# Reading a nanobody interface on a DUF4325 protein

The target is a DUF4325 domain-containing protein from Bacteroidales, possibly just one domain of the full protein. The site is a mostly helical surface with adjoining loops, where hydrophobic side chains sit among acidic ones.

Target sequence: MCSINIQTLLEGKTYPQAGAELYDILVQKMDEPKIVLDMTGVSILPSMFLNMSIGKFIDNYGVDVLRSKISFHKISVSQAQRIKDYVQKYSALS

Starting nanobody (VHH): QVQLVESGGGLVQAGGSLRLSCAASGSTSNILSMGWYRQAPGKQRELVAAIFKGGKLNYADSVKGRFTLSRDNAKNTVYLQMNSLKPEDTAVYYCNVITRRMYWGQGTQVTVSS

The predicted pose of the binder on its target:
């Protein structure tokens, strides 16, 4: 199990840049039983970030791998619903 | 836990065809994804085609219409039929299988000459 602090990841980076970096980390950690995305201090992640990270991950590995490996922690109910909606929409488009 | 055996690579002229196969054995009861990636010299490894749990297929834009991925569930084997090959398809092709872990084959060279 590993944890990635999203606020730290975002520091000093544009959203597409941070998204691409997150994608690379997720692939690098694929052998971990779980990858936790710690959302402490993070409000709303824009689609520019999600497309380069979560969306690219779904494109390459599918939504079932995402659900098996990746969880978001320290998020509000509103943030959780928006991420769930993003994943649902993105999976339907591809 | 999972062993991957790749075959089918080689040298072919542009416009030609090749068929790659990848057989998975071992702990194969819960395969979430099977597919092919490729890496040309000096480039990053990129998705070519994948089949996901439930049968959904995804192809890279550069190979759509030319490559077809299929799976034989009885043999836990995926096949990549590569038609209308171009020199830019030249790369090492890697089989990828995801269960609880991510597994890669050794790679098979595909070379397309003009």
């Amino acid at each position: 199990m590993c944890s990635i602090n999203i606020q730290t990841l975002l520091e000093g980076k544009t959203y597409p840049q941070a998204g691409a970096e997150l994608y690379d980390i997720l692939v690098q950690k694929m052998d971990e039983p779980k990858i936790v995305l710690d959302m402490t201090g993070v409000s709303i992640l824009p689609s520019m970030f999600l497309n380069m990270s979560i969306g690219k991950f779904i494109d390459n590995y599918g939504v079932d791998v995402l659900r098996s490996k990746i969880s978001f922690h320290k998020i509000s109910v509103s943030q959780a619903q928006r991420i769930k909606d993003y994943v649902q929409k993105y999976s339907a488009l591809s | 836990q999972v062993q991957l055996v790749e075959s089918g690579g080689g040298l072919v002229q542009a416009g030609g065809s090749l068929r790659l196969s990848c057989a998975a054995s071992g702990s194969t009861s819960n395969i979430l994804s099977m597919g092919w990636y490729r890496q040309a010299p000096g480039k990053q490894r990129e998705l070519v085609a994948a089949i996901f749990k439930g049968g959904k297929l995804n192809y890279a834009d550069s190979v759509k219409g030319r490559f077809t991925l299929s799976r034989d569930n009885a043999k836990n084997t995926v096949y990549l039929q590569m038609n209308s090959l171009k020199p830019e398809d030249t790369a090492v092709y890697y089989c990828n299988v995801i269960t609880r872990r991510m597994y890669w084959g050794q790679g098979t060279q595909v070379t397309v000459s003009s």

Numbering runs sequentially along each chain and follows no antibody scheme. All structures and binding effects here come from computation, with nothing measured.

At the start, the binder's three CDR loops and a little framework gather around target residues Asp59 to Lys69, reaching out to Met30, Asp31 and the C-terminus. Each variant is built on the best design so far, the baseline, and compared with it.

## CDR2 and the surface around target Asn60

As a result of A50H and K53Y, predicted affinity falls. In the baseline, binder Ala50 grazes target Asn60, and binder Lys53 rests against target Asp64. Histidine may crowd the first spot, while tyrosine removes a positive charge near an acid. The variant has no reliable modelled placement, so both are inferences.

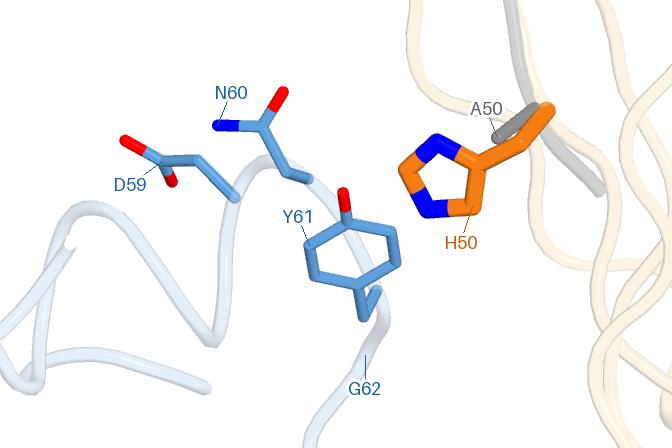
A50H is overlaid on the baseline pose near target Asn60 and Tyr61, with the old side chain gray, the new one orange and target residues blue. Here and below, any dashes link polar atoms that lie close in one sampled model; some don't hold up in repeat predictions, and the text doesn't count them.

The predicted effect of A50E with F52Y on binding is negative. Binder Phe52 lies across target Asn60, Tyr61 and Gly62. The new contacts are uncertain, but tyrosine adds a hydroxyl that needs a partner, and glutamate brings negative charge toward an already acidic surface.

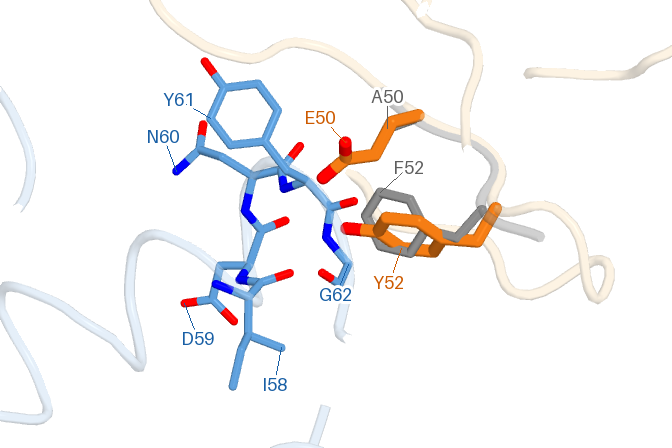
F52Y and A50E are overlaid on the baseline pose beside target Asp59 through Gly62.

## The loops around target Tyr61

Per the model, combining L32R, S33F and I98V probably impairs recognition. Binder Leu32 contacts target Asp64 and Val65, while binder Ile98 contacts target Tyr61 and Val65, a pair that binder Ser33 only brushes. No dependable pose emerges, though losing leucine and shortening isoleucine could thin the hydrophobic cover over Val65.

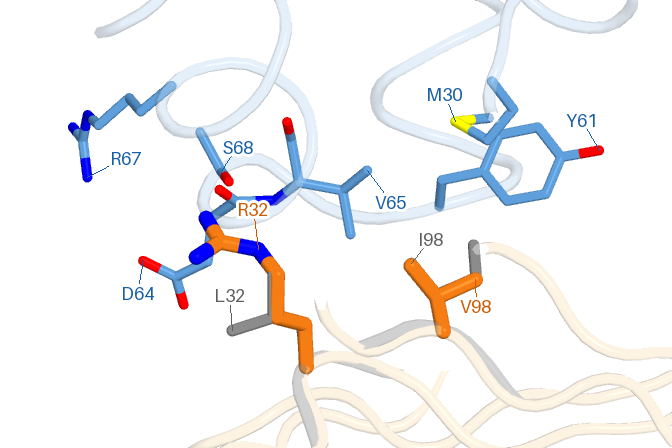
L32R and I98V are superimposed on the baseline pose near target Tyr61, Asp64 and Val65.

So, the S33Y, K56R and R101N variant versus the baseline: it is predicted to bind far tighter. Binder Tyr33 now lies against target Tyr61, which serine hardly reached. Binder Arg56 still touches target Ser94 but lacks lysine's hydrogen bonds to that residue and the Ser91 backbone. Binder position 101 stays peripheral, trading a faint contact with target Asp31 for faint ones with Pro33 and Lys69.

Elsewhere, binder Tyr37 and Met102 lose their packing against target Tyr61, and Met102 loses its backbone hydrogen bond to target Asp31. The new aromatic contact plausibly outweighs these losses, although no single replacement can take the credit. All three are carried forward.

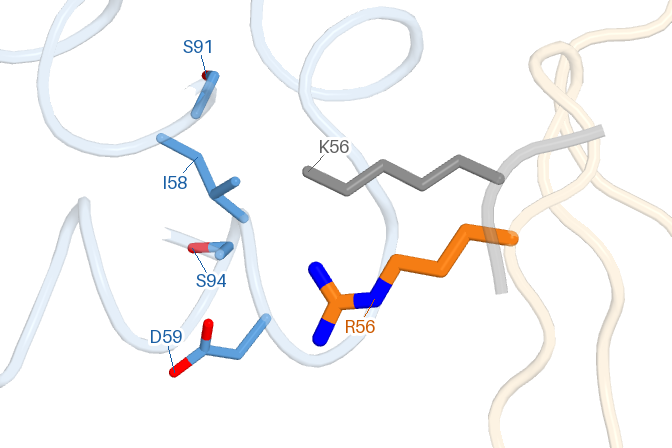
K56R is shown with target Ile58, Asp59, Ser91 and Ser94.

## CDR3 and target Met30 and Asp31

With R100Q and M102Q, binding rises, per the model. Binder position 100 hydrogen-bonds to target Lys69 through its own backbone, and that bond survives the side-chain swap. Binder Gln102 keeps methionine's contact with target Met30 and adds a hydrogen bond to Asp31. Glutamine offers similar reach with a polar tip, which may suit this mixed patch.

Both replacements join the baseline. In this design's model, binder Arg56 also forms a salt bridge with target Asp59, and binder Ile98 reaches target Met30.

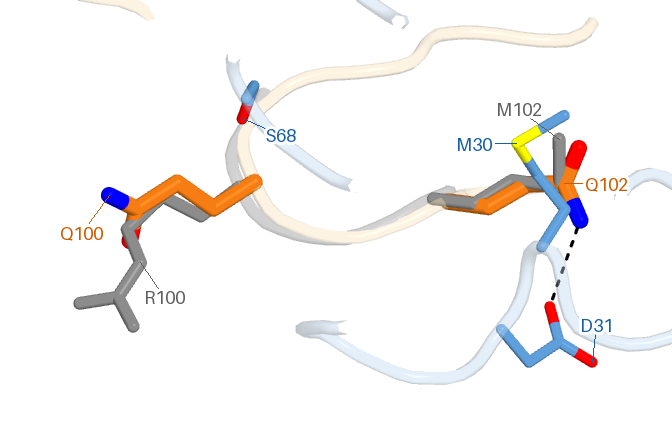
R100Q and M102Q are shown with target Met30, Asp31 and Ser68.

## The central patch and its acidic rim

As a result of F52Y, I98V and T99G, much predicted affinity is lost. Binder Phe52 and Ile98 both touch target Tyr61, whereas binder Thr99 only skims target Ser68. The variant cannot be placed reliably; altered packing and a CDR3 loosened by glycine are both possible causes.

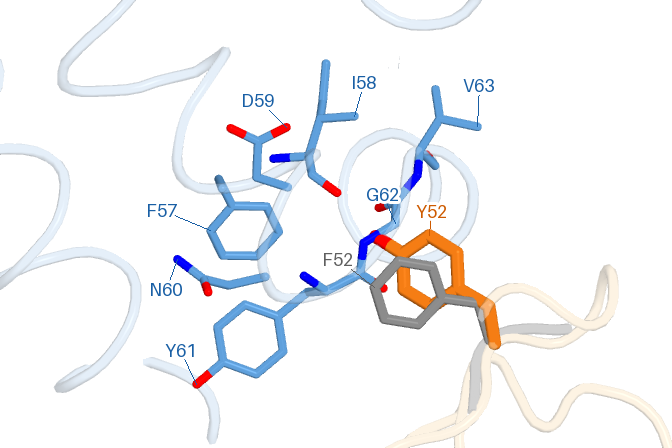
F52Y is overlaid on the baseline pose near target Asn60, Tyr61 and Gly62.

The computed effect of Y33M with R56K is strongly negative. Methionine lacks the flat ring that binder Tyr33 sets against target Tyr61. Lysine keeps the charge facing target Asp59 but lacks arginine's broad hydrogen-bonding group. Shape may therefore matter beyond hydrophobicity and charge, though the new contacts are unresolved.

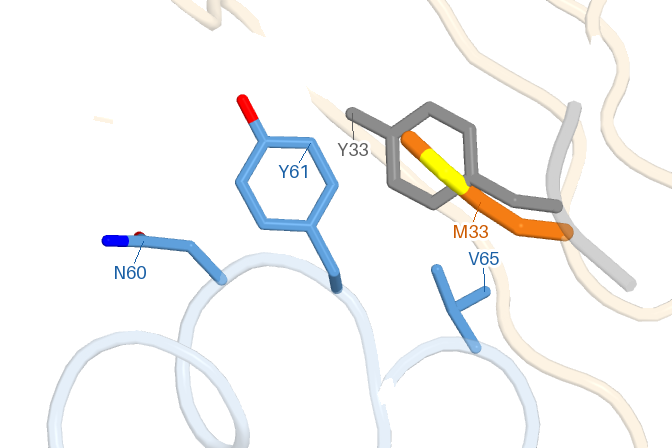
Y33M is shown beside target Asn60, Tyr61 and Val65.

Per the model, L32R, Y33S and F52S together probably impair recognition severely. The serines remove both rings that binder positions 33 and 52 present to target Tyr61, and arginine puts a charge where leucine met target Val65. No trustworthy pose results, consistent with losing so much nonpolar surface.

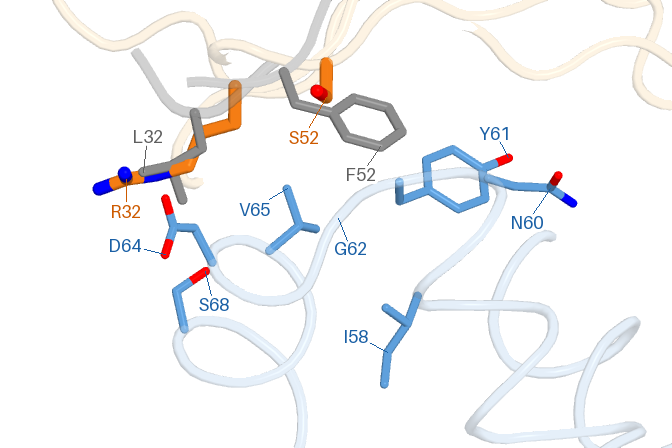
L32R and F52S appear with target Tyr61, Gly62, Asp64 and Val65.

Against the baseline, the K53H and R56L variant is predicted to bind far more weakly. Binder Lys53 by now has only a marginal contact with target Asp64, whereas binder Arg56 pairs with target Asp59. Leucine cannot make that salt bridge, which makes it the likelier cause, but there is no firm structure to check.

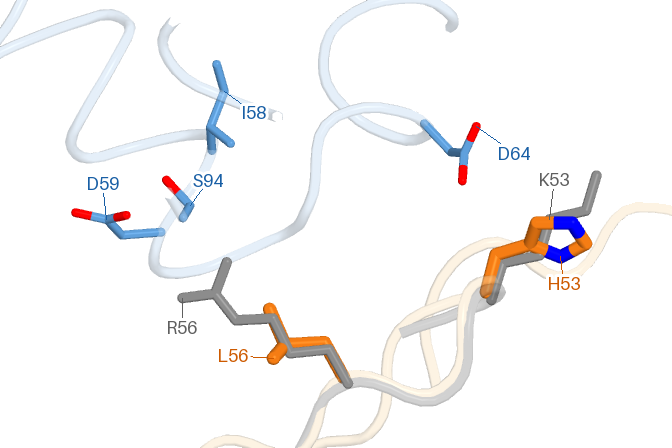
R56L and K53H are laid onto the baseline pose near target Asp59, Asp64 and Ser94.

With Y33G and F52Y, binding drops sharply, per the model. Glycine removes the binder side chain that meets target Tyr61, and the ring at binder position 52 gains a hydroxyl. The pose is uncertain, and either change could be responsible.

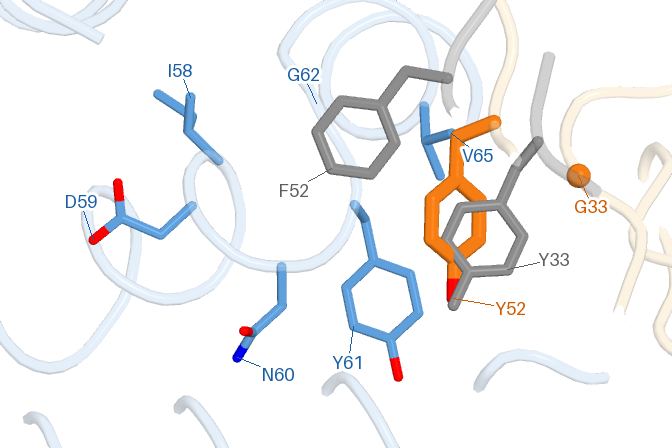
F52Y and Y33G are shown with target Asn60, Tyr61, Gly62 and Val65.

As a result of L32K and I98P, predicted affinity falls steeply. Both original binder residues touch target Val65. Lysine introduces charge, and proline removes a backbone hydrogen-bond donor, possibly distorting the base of CDR3. Where the new side chains settle is unclear.

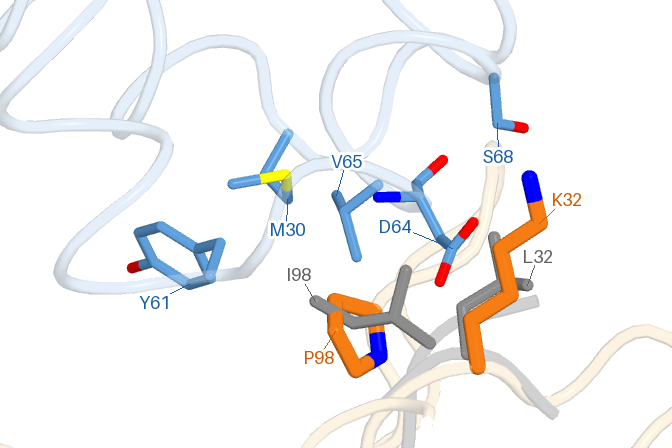
I98P and L32K are overlaid on the baseline pose near target Met30, Tyr61, Asp64 and Val65.

The modelled effect of L32D, Y33M and F52L is heavily negative. Aspartate at binder position 32 may repel target Asp64, while two aromatic contacts with target Tyr61 give way to nonaromatic side chains. Without a credible pose, these costs remain conjecture.

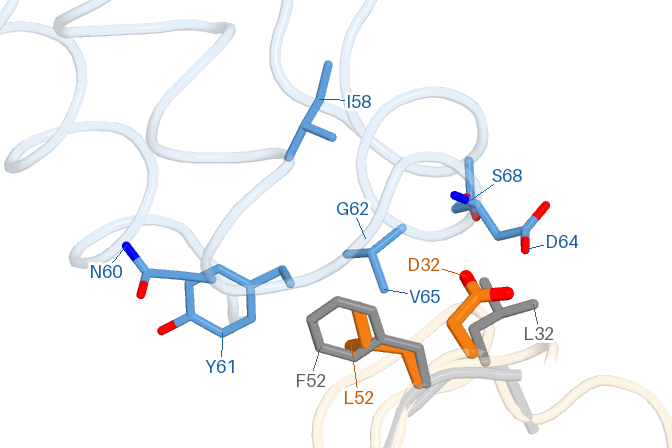
F52L and L32D are superimposed on the baseline pose beside target Tyr61, Asp64 and Val65.

Per the model, L32A with F52Y probably does major harm to recognition. Alanine likely falls short of target Asp64 and Val65, which binder Leu32 reaches. The geometry is unresolved, and tyrosine at binder position 52 again accompanies a loss without being tested alone.

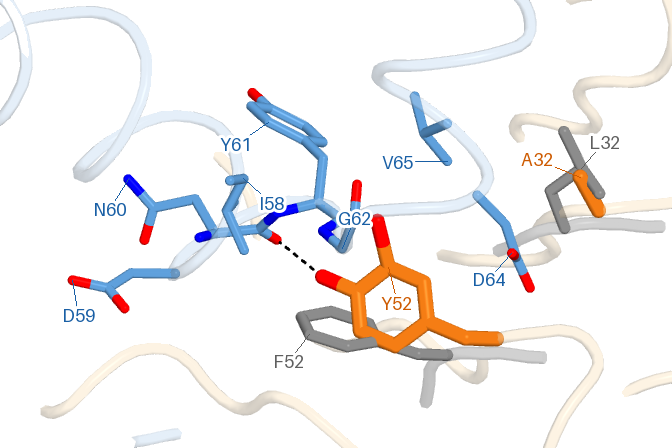
F52Y and L32A appear with target Asn60, Tyr61, Asp64 and Val65.

So, Y33V, R56K and Q102M versus the baseline: the variant is expected to bind far more weakly. Valine is much shorter than the tyrosine facing target Tyr61, lysine may pair differently with target Asp59, and methionine cannot reproduce glutamine's side-chain hydrogen bonding near target Asp31. No clear binding mode emerges.

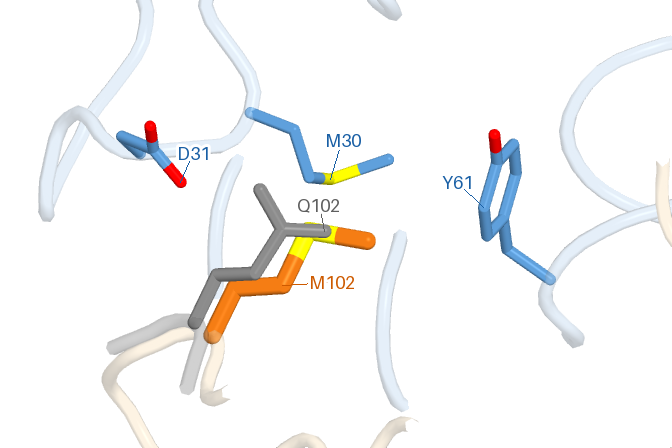
Q102M is shown with target Met30, Asp31 and Tyr61.

With R56G and I98L, modelled binding drops a long way. Glycine gives up the salt bridge to target Asp59. Leucine matches isoleucine in size but branches differently, so it may fit less well among target Met30, Tyr61 and Val65, though its placement is uncertain.

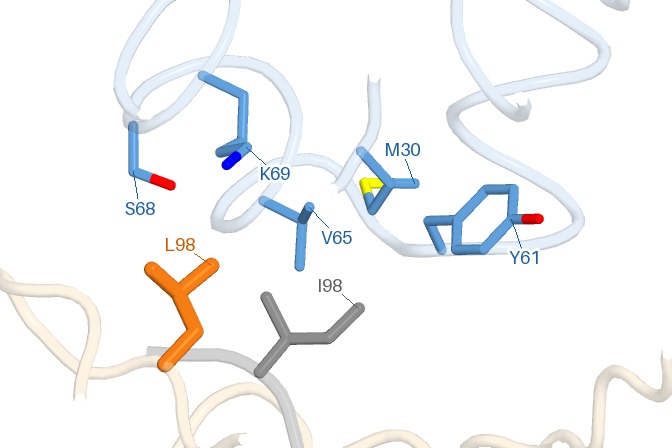
I98L is shown among target Met30, Tyr61 and Val65.

As a result of L32I, F52W and I98V, predicted affinity is greatly reduced. All three stay hydrophobic but change branching or size against target Tyr61 and Val65. No reliable contacts explain the loss, although it suggests that this patch is sensitive to shape.

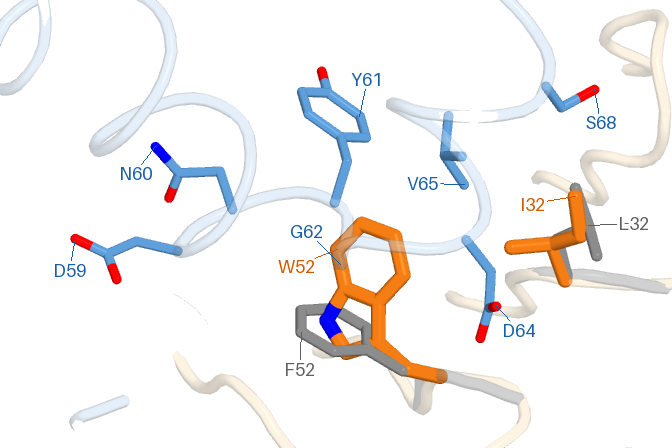
F52W and L32I are overlaid on the baseline pose near target Tyr61, Gly62, Asp64 and Val65.

The predicted effect of L32R, Y33I and R56H is strongly negative. Isoleucine removes a ring from target Tyr61, and the shorter, mostly neutral histidine is a poor substitute for arginine at target Asp59. Binder Arg32 might pair with target Asp64, but no dependable pose supports that idea.

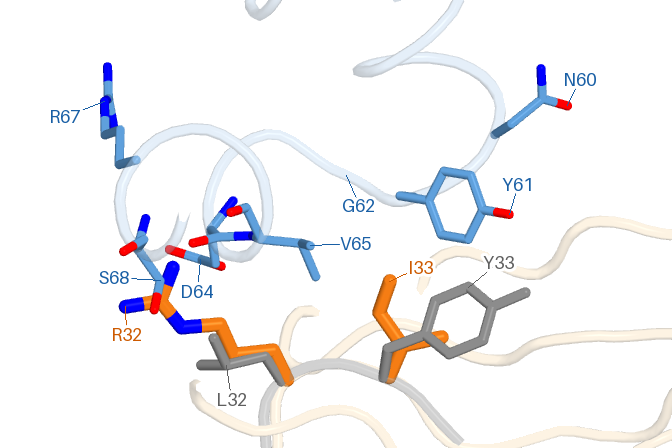
L32R and Y33I are laid onto the baseline pose beside target Tyr61, Asp64 and Val65.

Per the model, K53N, I98F and Q102M probably weaken recognition greatly. Phenylalanine may be too bulky where binder Ile98 meets target Met30, Tyr61 and Val65. The other replacements remove a charge near target Asp64 and the amide facing target Asp31. The resulting contacts cannot be assigned.

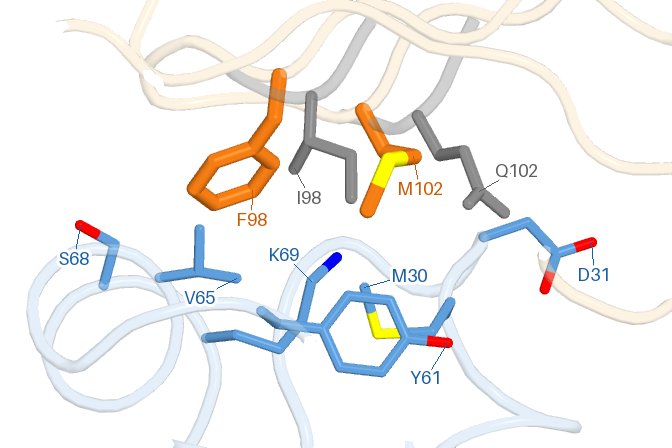
I98F and Q102M appear with target Met30, Asp31, Tyr61 and Val65.

Compared with the baseline, the F52L and Q100N variant is predicted to bind more weakly. Binder Leu52 keeps target Tyr61 but loses Asn60 and Gly62. Binder Asn100 retains the backbone bond to target Lys69 and adds a hydrogen bond to Ser68. New hydrogen bonds also run from binder Arg56 to the target backbone at Ile58 and Asp59, and from binder Asn58 to the Asp59 backbone. Phenylalanine's broader coverage may be worth more than these added bonds.

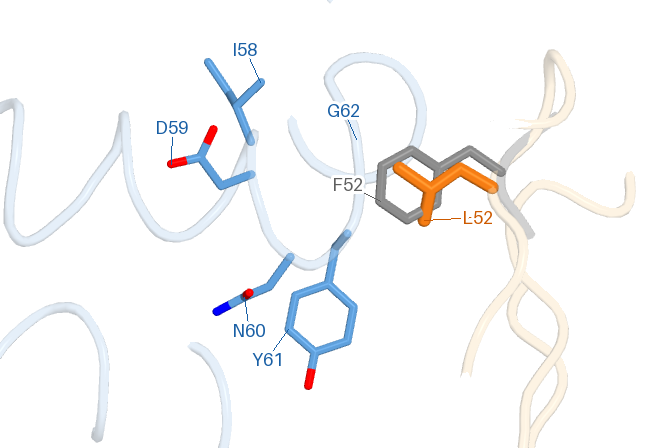
F52L is shown beside target Ile58 through Gly62.

## The whole interface

The best design carries S33Y, K56R, R100Q, R101N and M102Q. It is predicted to bind far better than the start, with moderate confidence in the modelled interface.

Final sequence: QVQLVESGGGLVQAGGSLRLSCAASGSTSNILYMGWYRQAPGKQRELVAAIFKGGRLNYADSVKGRFTLSRDNAKNTVYLQMNSLKPEDTAVYYCNVITQNQYWGQGTQVTVSS

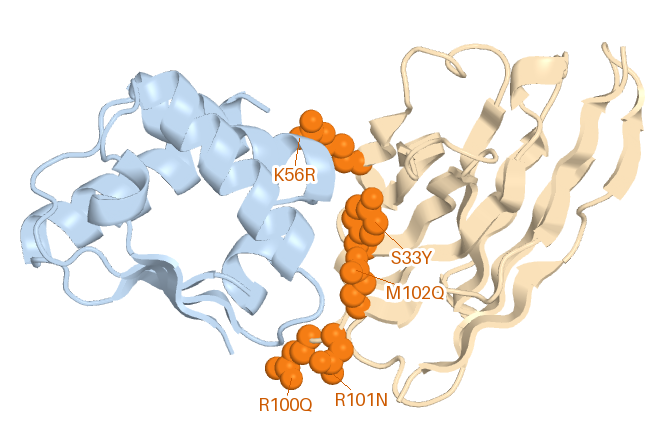
The final complex shows the target in pale blue and the binder in pale orange, with side chains that differ from the start as orange spheres.

The predictions favor a closely fitted hydrophobic center: binder Tyr33 and Phe52 against target Tyr61, with binder Leu32 and Ile98 covering target Val65. Around it, they favor arginine at binder position 56 for target Asp59 and glutamine at binder position 102 for target Met30 and Asp31. The binder's framework Tyr37 hydrogen-bonds to target Tyr61, and its Gln100 holds target Lys69 through the backbone.

They disfavor variants that remove either central ring, put charge at binder position 32, enlarge Ala50 or give up Arg56. Even conservative replacements of binder Phe52 and Ile98 appear only in weaker-modelled variants. Because every variant changes several residues, the predictions support this combination more firmly than any one member of it.